Interface edits in an antibody Fv directed at a bovine SCAN box domain

The starting design was an antibody Fv modelled against the helices of the SCAN box domain of SCAN domain-containing protein 1 from Bos taurus. Every binding effect and structure described here was computed, not measured.

Target: RQRFRQFRYQDAAGPREAFRQLRELSRQWLRPDIRTKEQIVEMLVQEQLLAILPEAARARRLRRRTDVRITG

Starting design: VH: QITLKESGPTLVKPTQTLTLTCTVSGFVLEIRDIHWIRQPPGKALEWLGVIDEDDDKSYNAAFMSRLTITKDNSKNQVVLTMNNMDPVDTATYYCARDDIVSRDLEYWGQGTLVTVSS VL: DIQMTQSPSSLSASVGDRVTITCKASQDIDDDLAWYQQKPGKAPKLLIYDASNRYTGVPDRFSGSGYGTDFTFTISSLQPEDIATYFCQQDYGGQVTFGQGTKLEIK

The two are predicted to dock like this:
């Protein structure tokens, strides 16, 4: 997931290599070997939603998630 | 259809450890946050904690020394463990799923009664 | 910790009345406030999110407003099925807190 999101075109030696890397990253992330088509669609929908969030919504989400408490 | 269901009802003796399992269906647990909330009889809701998609946890400070929340994505289960139970911990316990951006609790389980009695 | 103080603690009103419930946060929480309805023996139901937005399927008579520390929940014309306890909830930070609730009864 994070590796798929963080992939940039400049990380590849052209479009063929970019496609191969994105294919492998998406398979590691989405796991079509163990997930249903509907589960994969749900994951893709959520991924796109996170990518298009307004700056304010993204900041709110980050604020809530950075307040992590470590229990000993 | 999105559902959450808490295990139980449960009777626990004082000092024992409570273990509750929330079983979910209708969504991909791996990418969502699950909360635990309790409600003592006739009293307000008390938030206990949340586990997110990265297995990071946030606990209510009042309970954090006694709480553990874990998740098994392959079983669609979220587990609450609460140590050293006391009669004041008698409550209905809920699991709930929030929104992707906020902690608006959109979907709740039916709740399970936990009774702590000597 | 962000504390939520709800008032009144109980309220009695007639069918058709306008009902107002308030919630005060101990610090500025922007519009990060939700309102829930809970009927006896049932789990809470989300009614209002982000202070003023009705959740899907919630009737138009329910509304919310506020920003910062002072928030208001309104039922414009009370119906018999609105008998319940109502809670506010903040989600500004990593800690979630609820108000103590307002029990609503019909005269």
């Amino acid at each position: 997931r994070q590796r798929f999101r963080q992939f940039r075109y400049q990380d590849a030696a052209g479009p063929r290599e970019a496609f191969r890397q994105l294919r492998e990253l998406s398979r590691q992330w989405l796991r079509p070997d163990i997930r249903t088509k509907e589960q994969i669609v749900e994951m893709l929908v959520q991924e796109q939603l996170l990518a298009i969030l307004p700056e304010a919504a993204r900041a709110r989400r980050l604020r809530r998630r950075t307040d992590v408490r470590i229990t000993g | 259809q999105i559902t959450l269901k808490e295990s139980g009802p449960t009777l626990v003796k004082p000092t024992q450890t409570l273990t509750l399992t929330c079983t979910v269906s209708g969504f991909v647990l791996e990418i969502r946050d699950i909360h635990w909330i309790r409600q003592p009889p006739g009293k307000a809701l008390e938030w206990l904690g949340v586990i997110d998609e990265d297995d990071d946890k946030s606990y209510n400070a009042a309970f954090m020394s006694r709480l553990t929340i874990t998740k098994d994505n392959s079983k669609n289960q979220v587990v609450l463990t609460m140590n050293n139970m006391d009669p004041v911990d008698t409550a209905t316990y809920y699991c709930a799923r929030d929104d992707i951006v906020s902690r608006d609790l959109e979907y709740w389980g039916q709740g399970t009664l936990v009774t702590v009695s000597s | 910790d962000i504390q939520m103080t709800q008032s009144p603690s109980s309220l009695s009103a007639s069918v058709g009345d306008r009902v107002t419930i308030t919630c005060k946060a101990s610090q500025d929480i922007d519009d990060d406030l939700a309102w829930y309805q809970q009927k006896p023996g049932k789990a809470p139901k989300l009614l209002i999110y982000d202070a003023s937005n009705r959740y899907t399927g919630v009737p138009d008579r329910f509304s919310g407003s506020g920003y910062g520390t002072d928030f208001t929940f309104t039922i414009s014309s009370l119906q018999p099925e609105d008998i319940a306890t109502y809670f506010c909830q903040q989600d500004y930070g990593g800690q979630v807190t609820f108000g103590q609730g307002t029990k609503l009864e019909i005269k």

Numbering is sequential along each chain. Binder residues are marked heavy or light, and all others belong to the target.

Heavy V28 and heavy I31, in CDR-H1, together covered Q39, E42, M43 and Q46, while heavy I100 and heavy V101, in CDR-H3, reached L50 and L53, respectively. Acidic side chains from both chains paired with the target's many arginines, and light Y92 lay against R63. Each variant was built on and compared with the best design so far, called the reference.

1. Binding was examined for heavy I31Q, heavy S102M and light Y92A, and the prediction was a large loss relative to the reference. Heavy I31 had rested on M43 and Q46, and light Y92 on R63, whereas heavy S102 had only grazed R64. The variant could not be placed reliably, so lost nonpolar packing was only a plausible cause. The edits were discarded.

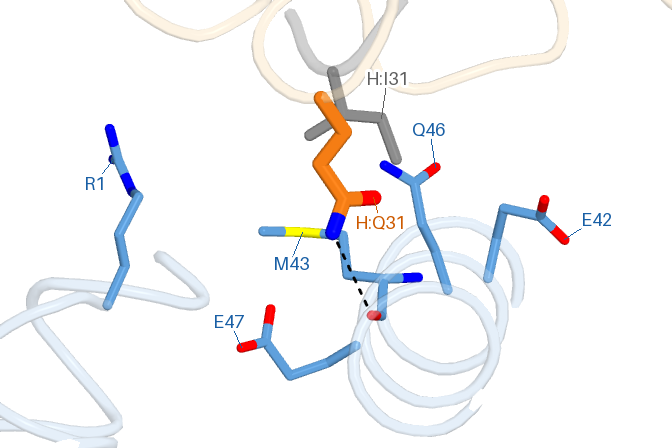
Heavy I31Q is shown near M43 and Q46, with the old side chain gray, the new one orange and target residues blue. Here and below, any dashes link polar atoms that lie close in one sampled model; the discussion ignores those that don't recur across predictions.

2. With heavy K57I and heavy R103E, predicted engagement remained about steady. The glutamate formed salt bridges with R61, R64 and R65, where the arginine had contacted R64, and heavy I57 made a backbone hydrogen bond with I70. However, the binder shifted and heavy I100 lost its contacts with L50 and R61, perhaps cancelling the benefit of complementary charge. The reference stood.

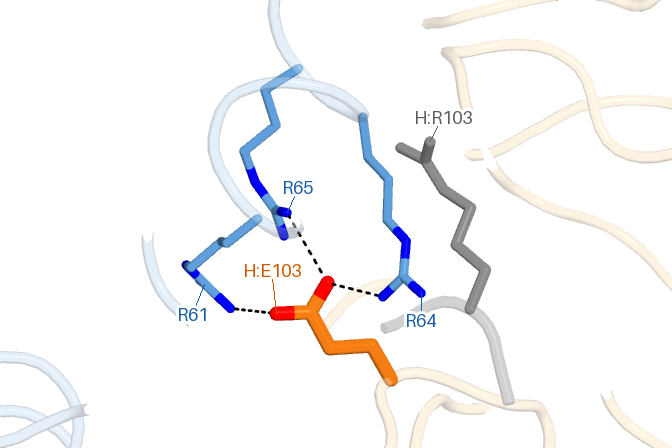
Heavy R103E is shown with target R61, R64 and R65.

3. According to the prediction, the variant with heavy R103G and light D91Q bound better than the reference. The glycine gave up most contact with R64, and the glutamine leaned on R64 in place of a salt bridge, while CDR-H2 gained contacts with R69 and I70. Removing a positive charge beside the target's arginines may have helped, although neither edit was tested alone. This variant became the reference.

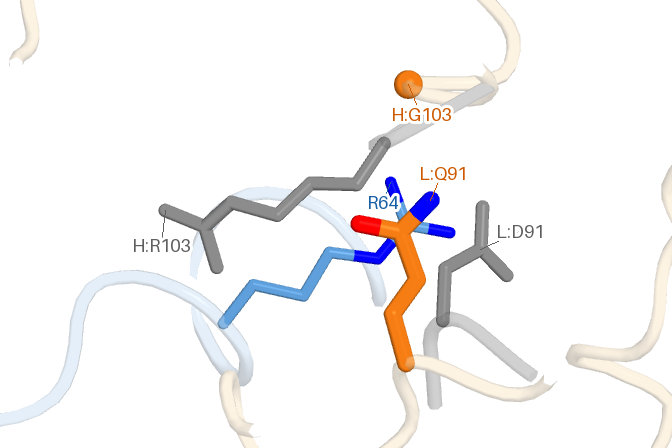
Heavy R103G and light D91Q are shown with target R64.

4. With heavy D52F and heavy I100V applied, binding was predicted to be roughly maintained. The phenylalanine lay against R65, replacing salt bridges to R65 and R69 that heavy D54 and heavy D56 then took over. The shorter valine lost L49 but kept Q46 and L50 and gained a backbone hydrogen bond to R61. These exchanges apparently balanced, and the reference was retained.

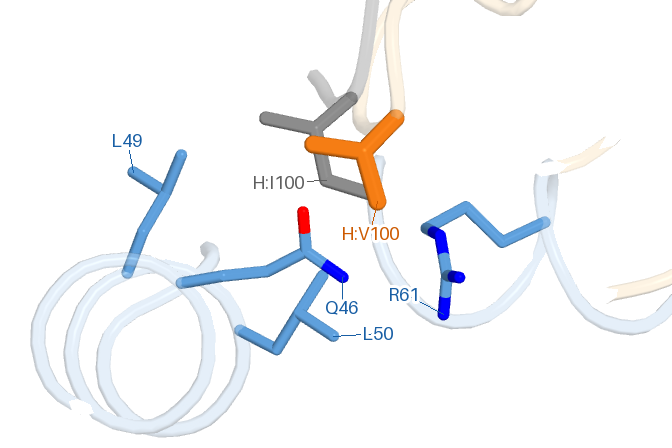
Heavy I100V is shown with target Q46, L49, L50 and R61.

5. For heavy D52F, heavy S58N and heavy S102T, the computed result was a gain in binding over the reference. The phenylalanine again traded salt bridges for packing on R65, and the threonine preserved a backbone hydrogen bond to R64. Where heavy S58 had only brushed R69, the asparagine hydrogen-bonded to the backbone of R64 and R65 and contacted D67. That may have contributed, but the whole binder also moved. All three edits were carried forward.

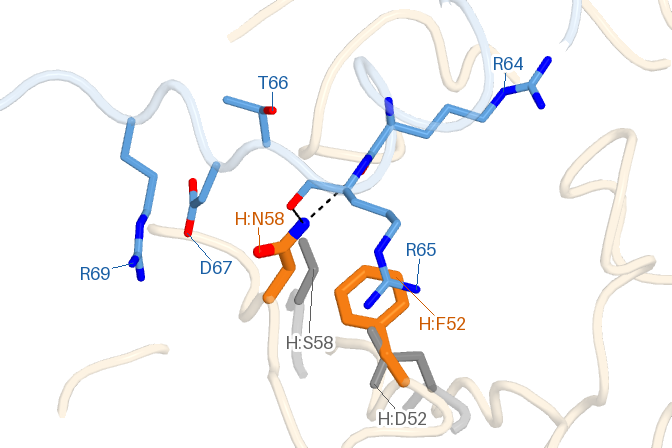
Heavy S58N and heavy D52F are shown with target R64, R65, D67 and R69.

6. The variant carrying heavy E53D, light D31K and light G93D was expected to engage the target about as well as the reference. Heavy D53 kept the salt bridge to R65, and light D93 reached V68, which the glycine had not. The lysine replaced a salt bridge to R60 with a close approach of like charges, yet little net penalty appeared. The edits were not adopted.

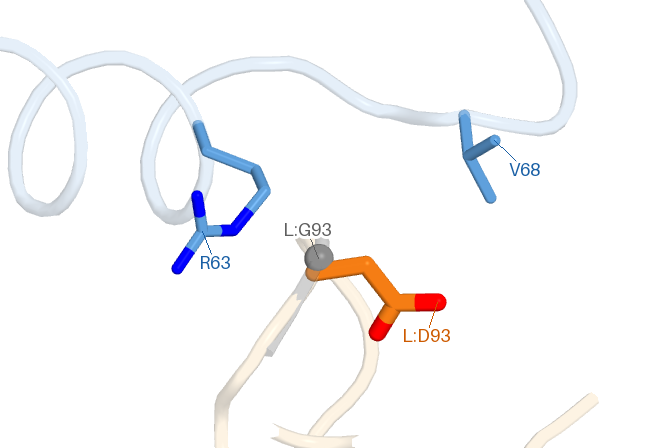
Light G93D is shown with target R63 and V68.

7. According to the prediction, heavy E53D with heavy I100V bound much like the reference. The shorter acid still paired with R65 and added R1. The valine no longer leaned on R61 but retained its backbone bond there, along with Q46 and L50. Both conservative changes seemed tolerated, and the reference stayed.

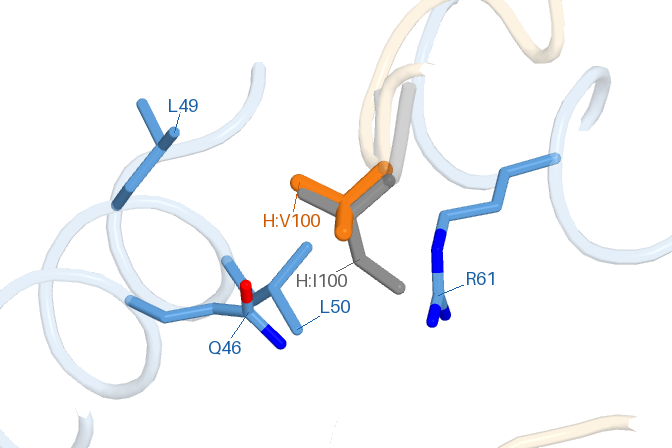
Heavy I100V is shown beside target Q46, L49, L50 and R61.

8. With heavy F52L, heavy E53D and heavy I100V applied, modelled binding was largely maintained. The binder shifted, and the leucine met V68 instead of the R65 contacted by the phenylalanine. The other two edits behaved as in the preceding variant, suggesting that an aromatic ring was not essential at heavy position 52. The reference was unchanged.

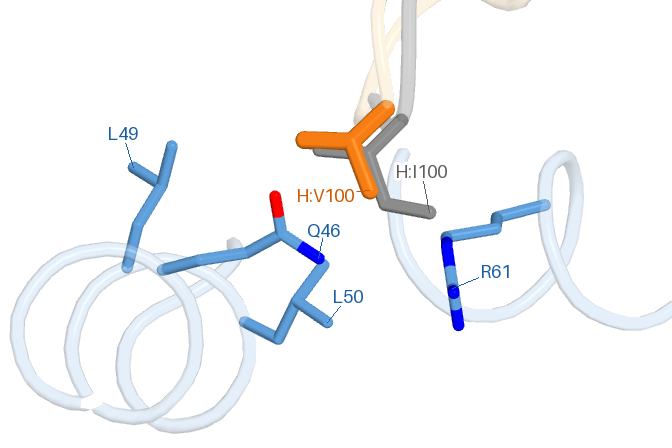
Heavy I100V is drawn with target Q46, L49, L50 and R61.

9. Binding was examined for heavy E53D, heavy D99N, heavy I100V and light G93T, and the prediction was a slight gain. Heavy D53 and heavy V100 kept their main partners. Heavy position 99 made no lasting contact before or after, and light position 93 remained at the fringe of R64. Elsewhere, heavy R32 gained a salt bridge to E42, while bridges from heavy D54 to R65 and light D32 to R64 disappeared. The contacts did not clearly explain the gain. This variant became the reference.

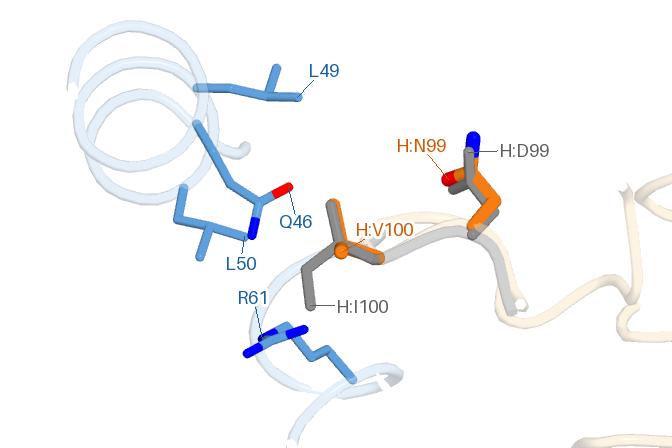
Heavy I100V and heavy D99N are shown with target Q46, L49, L50 and R61.

10. With heavy F27K and heavy N58V, predicted engagement faded sharply. In the reference, heavy F27 had only skimmed E42, and heavy N58 by then only skimmed R64, so direct contacts did not account for the loss. No reliable binding arrangement emerged for the variant. Either original residue may have supported the shape of its loop, and both were retained.

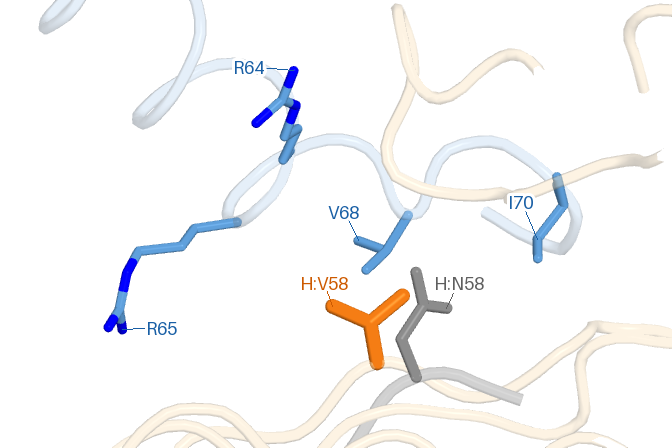
Heavy N58V is shown with target R64, R65, V68 and I70.

11. According to the prediction, the variant with heavy D53Y and light D31K bound worse than the reference. The tyrosine exchanged a salt bridge to R65 for glancing contacts, and heavy D33 lost R65 too. The lysine again faced R60 with a like charge instead of an opposite one. Because light D31K had been tolerated in variant 6, the tyrosine seemed the likelier cause. Neither edit was kept.

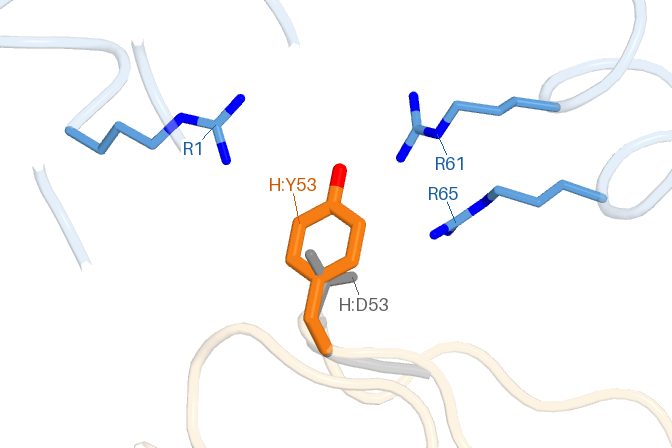
Heavy D53Y is shown with target R1, R61 and R65.

12. With heavy E30W and light T93Y applied, binding was predicted to be reduced. The tryptophan spread over R35, Q39 and M43, and the tyrosine contacted R63 and V68 where the threonine had hardly engaged. This added packing apparently failed to repay the loss of the glutamate's salt bridge to R35, of heavy V28's contact with M43 and of heavy R32's bridge to E42. The reference stood.

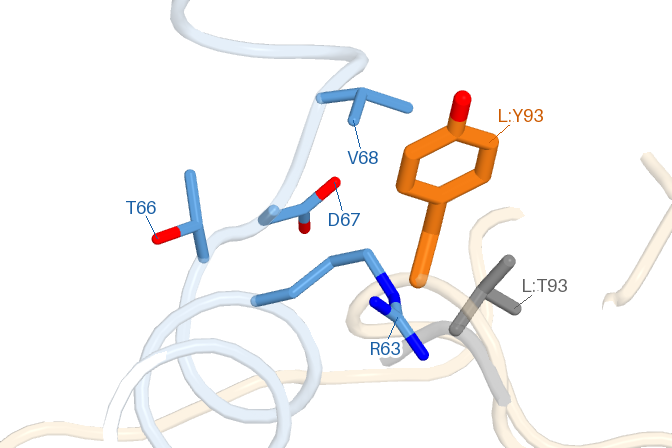
Light T93Y is shown with target R63, T66, D67 and V68.

13. For heavy D53Y, heavy N99D and light T93D, the computed result was a large loss of binding. Heavy positions 53 and 33 again lost their salt bridges to R65, and new ones from heavy D54 and heavy D56 seemed not to compensate. The other edited positions made little or no contact before or after, leaving the greater size of this loss unexplained. The variant was set aside.

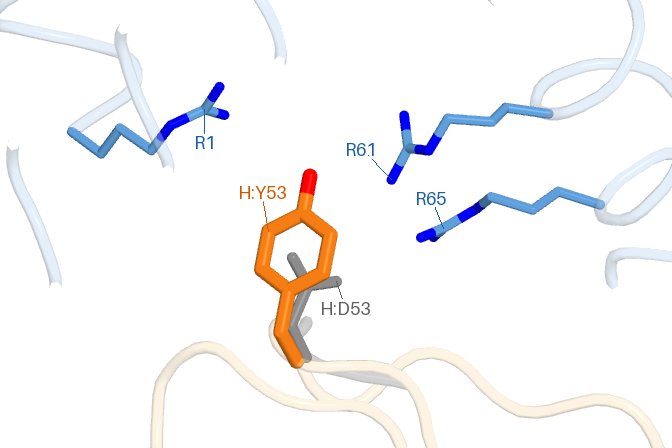
Heavy D53Y is drawn beside target R1, R61 and R65.

14. With light D31K and light Q91N, modelled engagement remained about steady. The asparagine lay against R64 as the glutamine had, while the lysine forfeited the salt bridge to R60. New interactions, including heavy D54 with R65 and light Q95 with D67, may have offset the repulsion. The reference was retained.

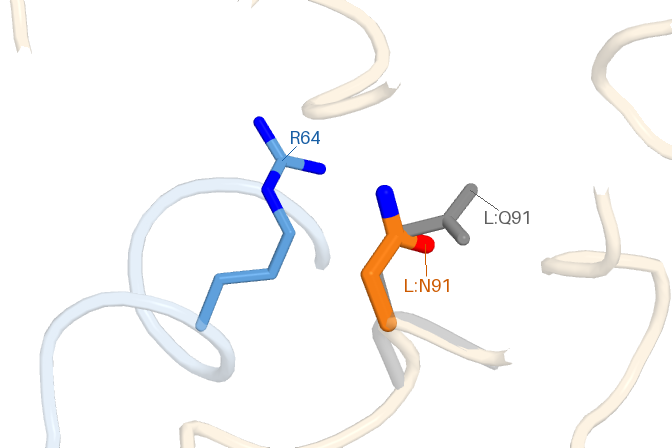
Light Q91N is shown with target R64.

15. According to the prediction, the variant with heavy V28I, heavy V100Y and light Y92Q bound worse than the reference. The isoleucine kept Q39 and M43 but lost both packing and a backbone hydrogen bond at E42. The glutamine largely released R63, which the aromatic ring had covered. Heavy Y100 added L49 to the valine's contacts, so the visible losses lay at the other sites, although no edit was isolated. None was adopted.

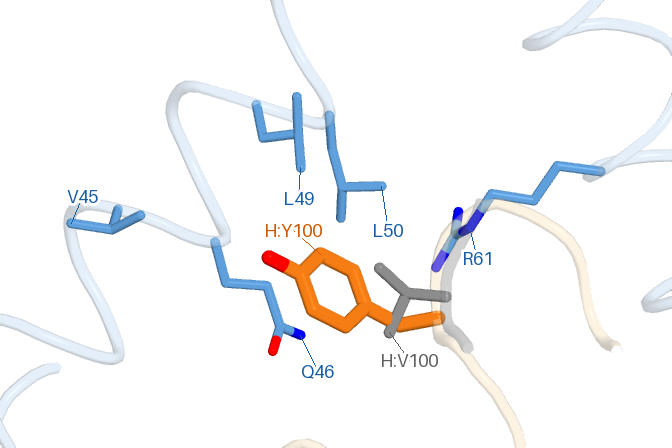
Heavy V100Y is shown with target V45, Q46, L49, L50 and R61.

16. With heavy E30W and light D30E applied, predicted binding was greatly reduced. The tryptophan contacted W29, R35 and M43 in place of the salt bridge to R35. Light position 30, previously just within reach of R63, paired with R60, but light D32 lost that same partner. As in variant 12, bulk appeared a poor substitute for charge near R35. The reference stayed.

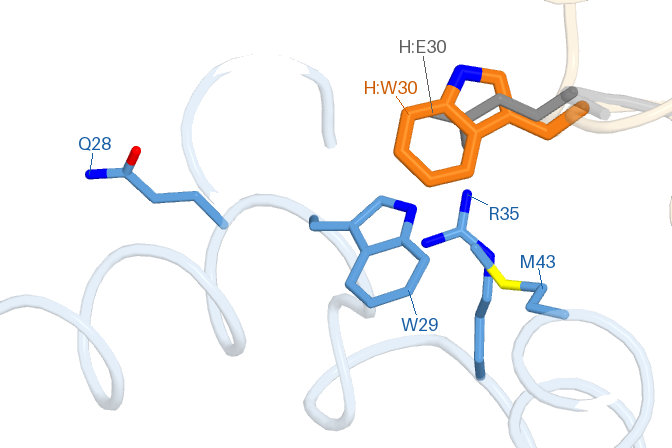
Heavy E30W is shown with target Q28, W29, R35 and M43.

The best design overall was variant 9, carrying heavy D52F, E53D, S58N, D99N, I100V, S102T and R103G, and light D91Q and G93T. It was predicted to bind far better than the starting design, with moderate confidence in its modelled interface.

Final design: VH: QITLKESGPTLVKPTQTLTLTCTVSGFVLEIRDIHWIRQPPGKALEWLGVIFDDDDKNYNAAFMSRLTITKDNSKNQVVLTMNNMDPVDTATYYCARDNVVTGDLEYWGQGTLVTVSS VL: DIQMTQSPSSLSASVGDRVTITCKASQDIDDDLAWYQQKPGKAPKLLIYDASNRYTGVPDRFSGSGYGTDFTFTISSLQPEDIATYFCQQQYTGQVTFGQGTKLEIK

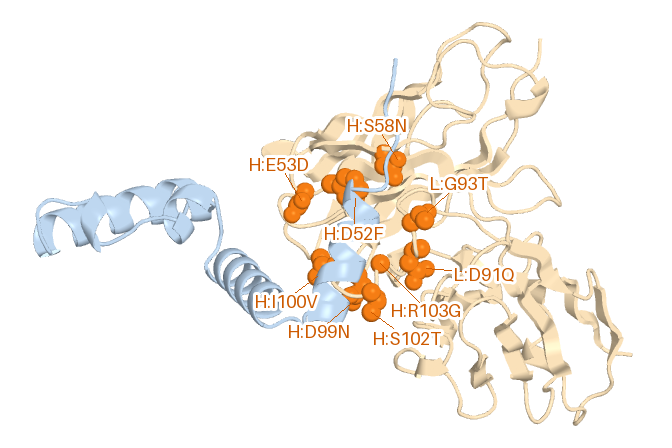
The final complex is shown with the target pale blue, the binder pale orange and side chains that differ from the start as orange spheres.

Taken together, the predictions favored compact nonpolar side chains on the target's Q39 to L53 face, supplied by heavy V28, heavy I31, heavy V101 and either valine or isoleucine at heavy position 100, with heavy R32 pairing with E42. Toward the arginines they favored acids: heavy E30 at R35, heavy D33 and an aspartate or glutamate at heavy position 53 at R65, and light D32 and light D50 around R60. Some arginine contacts were well served by neutral packing, as with heavy F52 on R65, light Q91 on R64 and light Y92 on R63, and the charge of light D31 appeared dispensable.

Since edits always came in groups, the cautions remained inferences. The predictions argued most consistently against large aromatics replacing the acids at heavy positions 30 and 53, and against removing the ring of light Y92. More tentatively, they favored leaving heavy F27, heavy V28, heavy I31 and heavy N58 in place.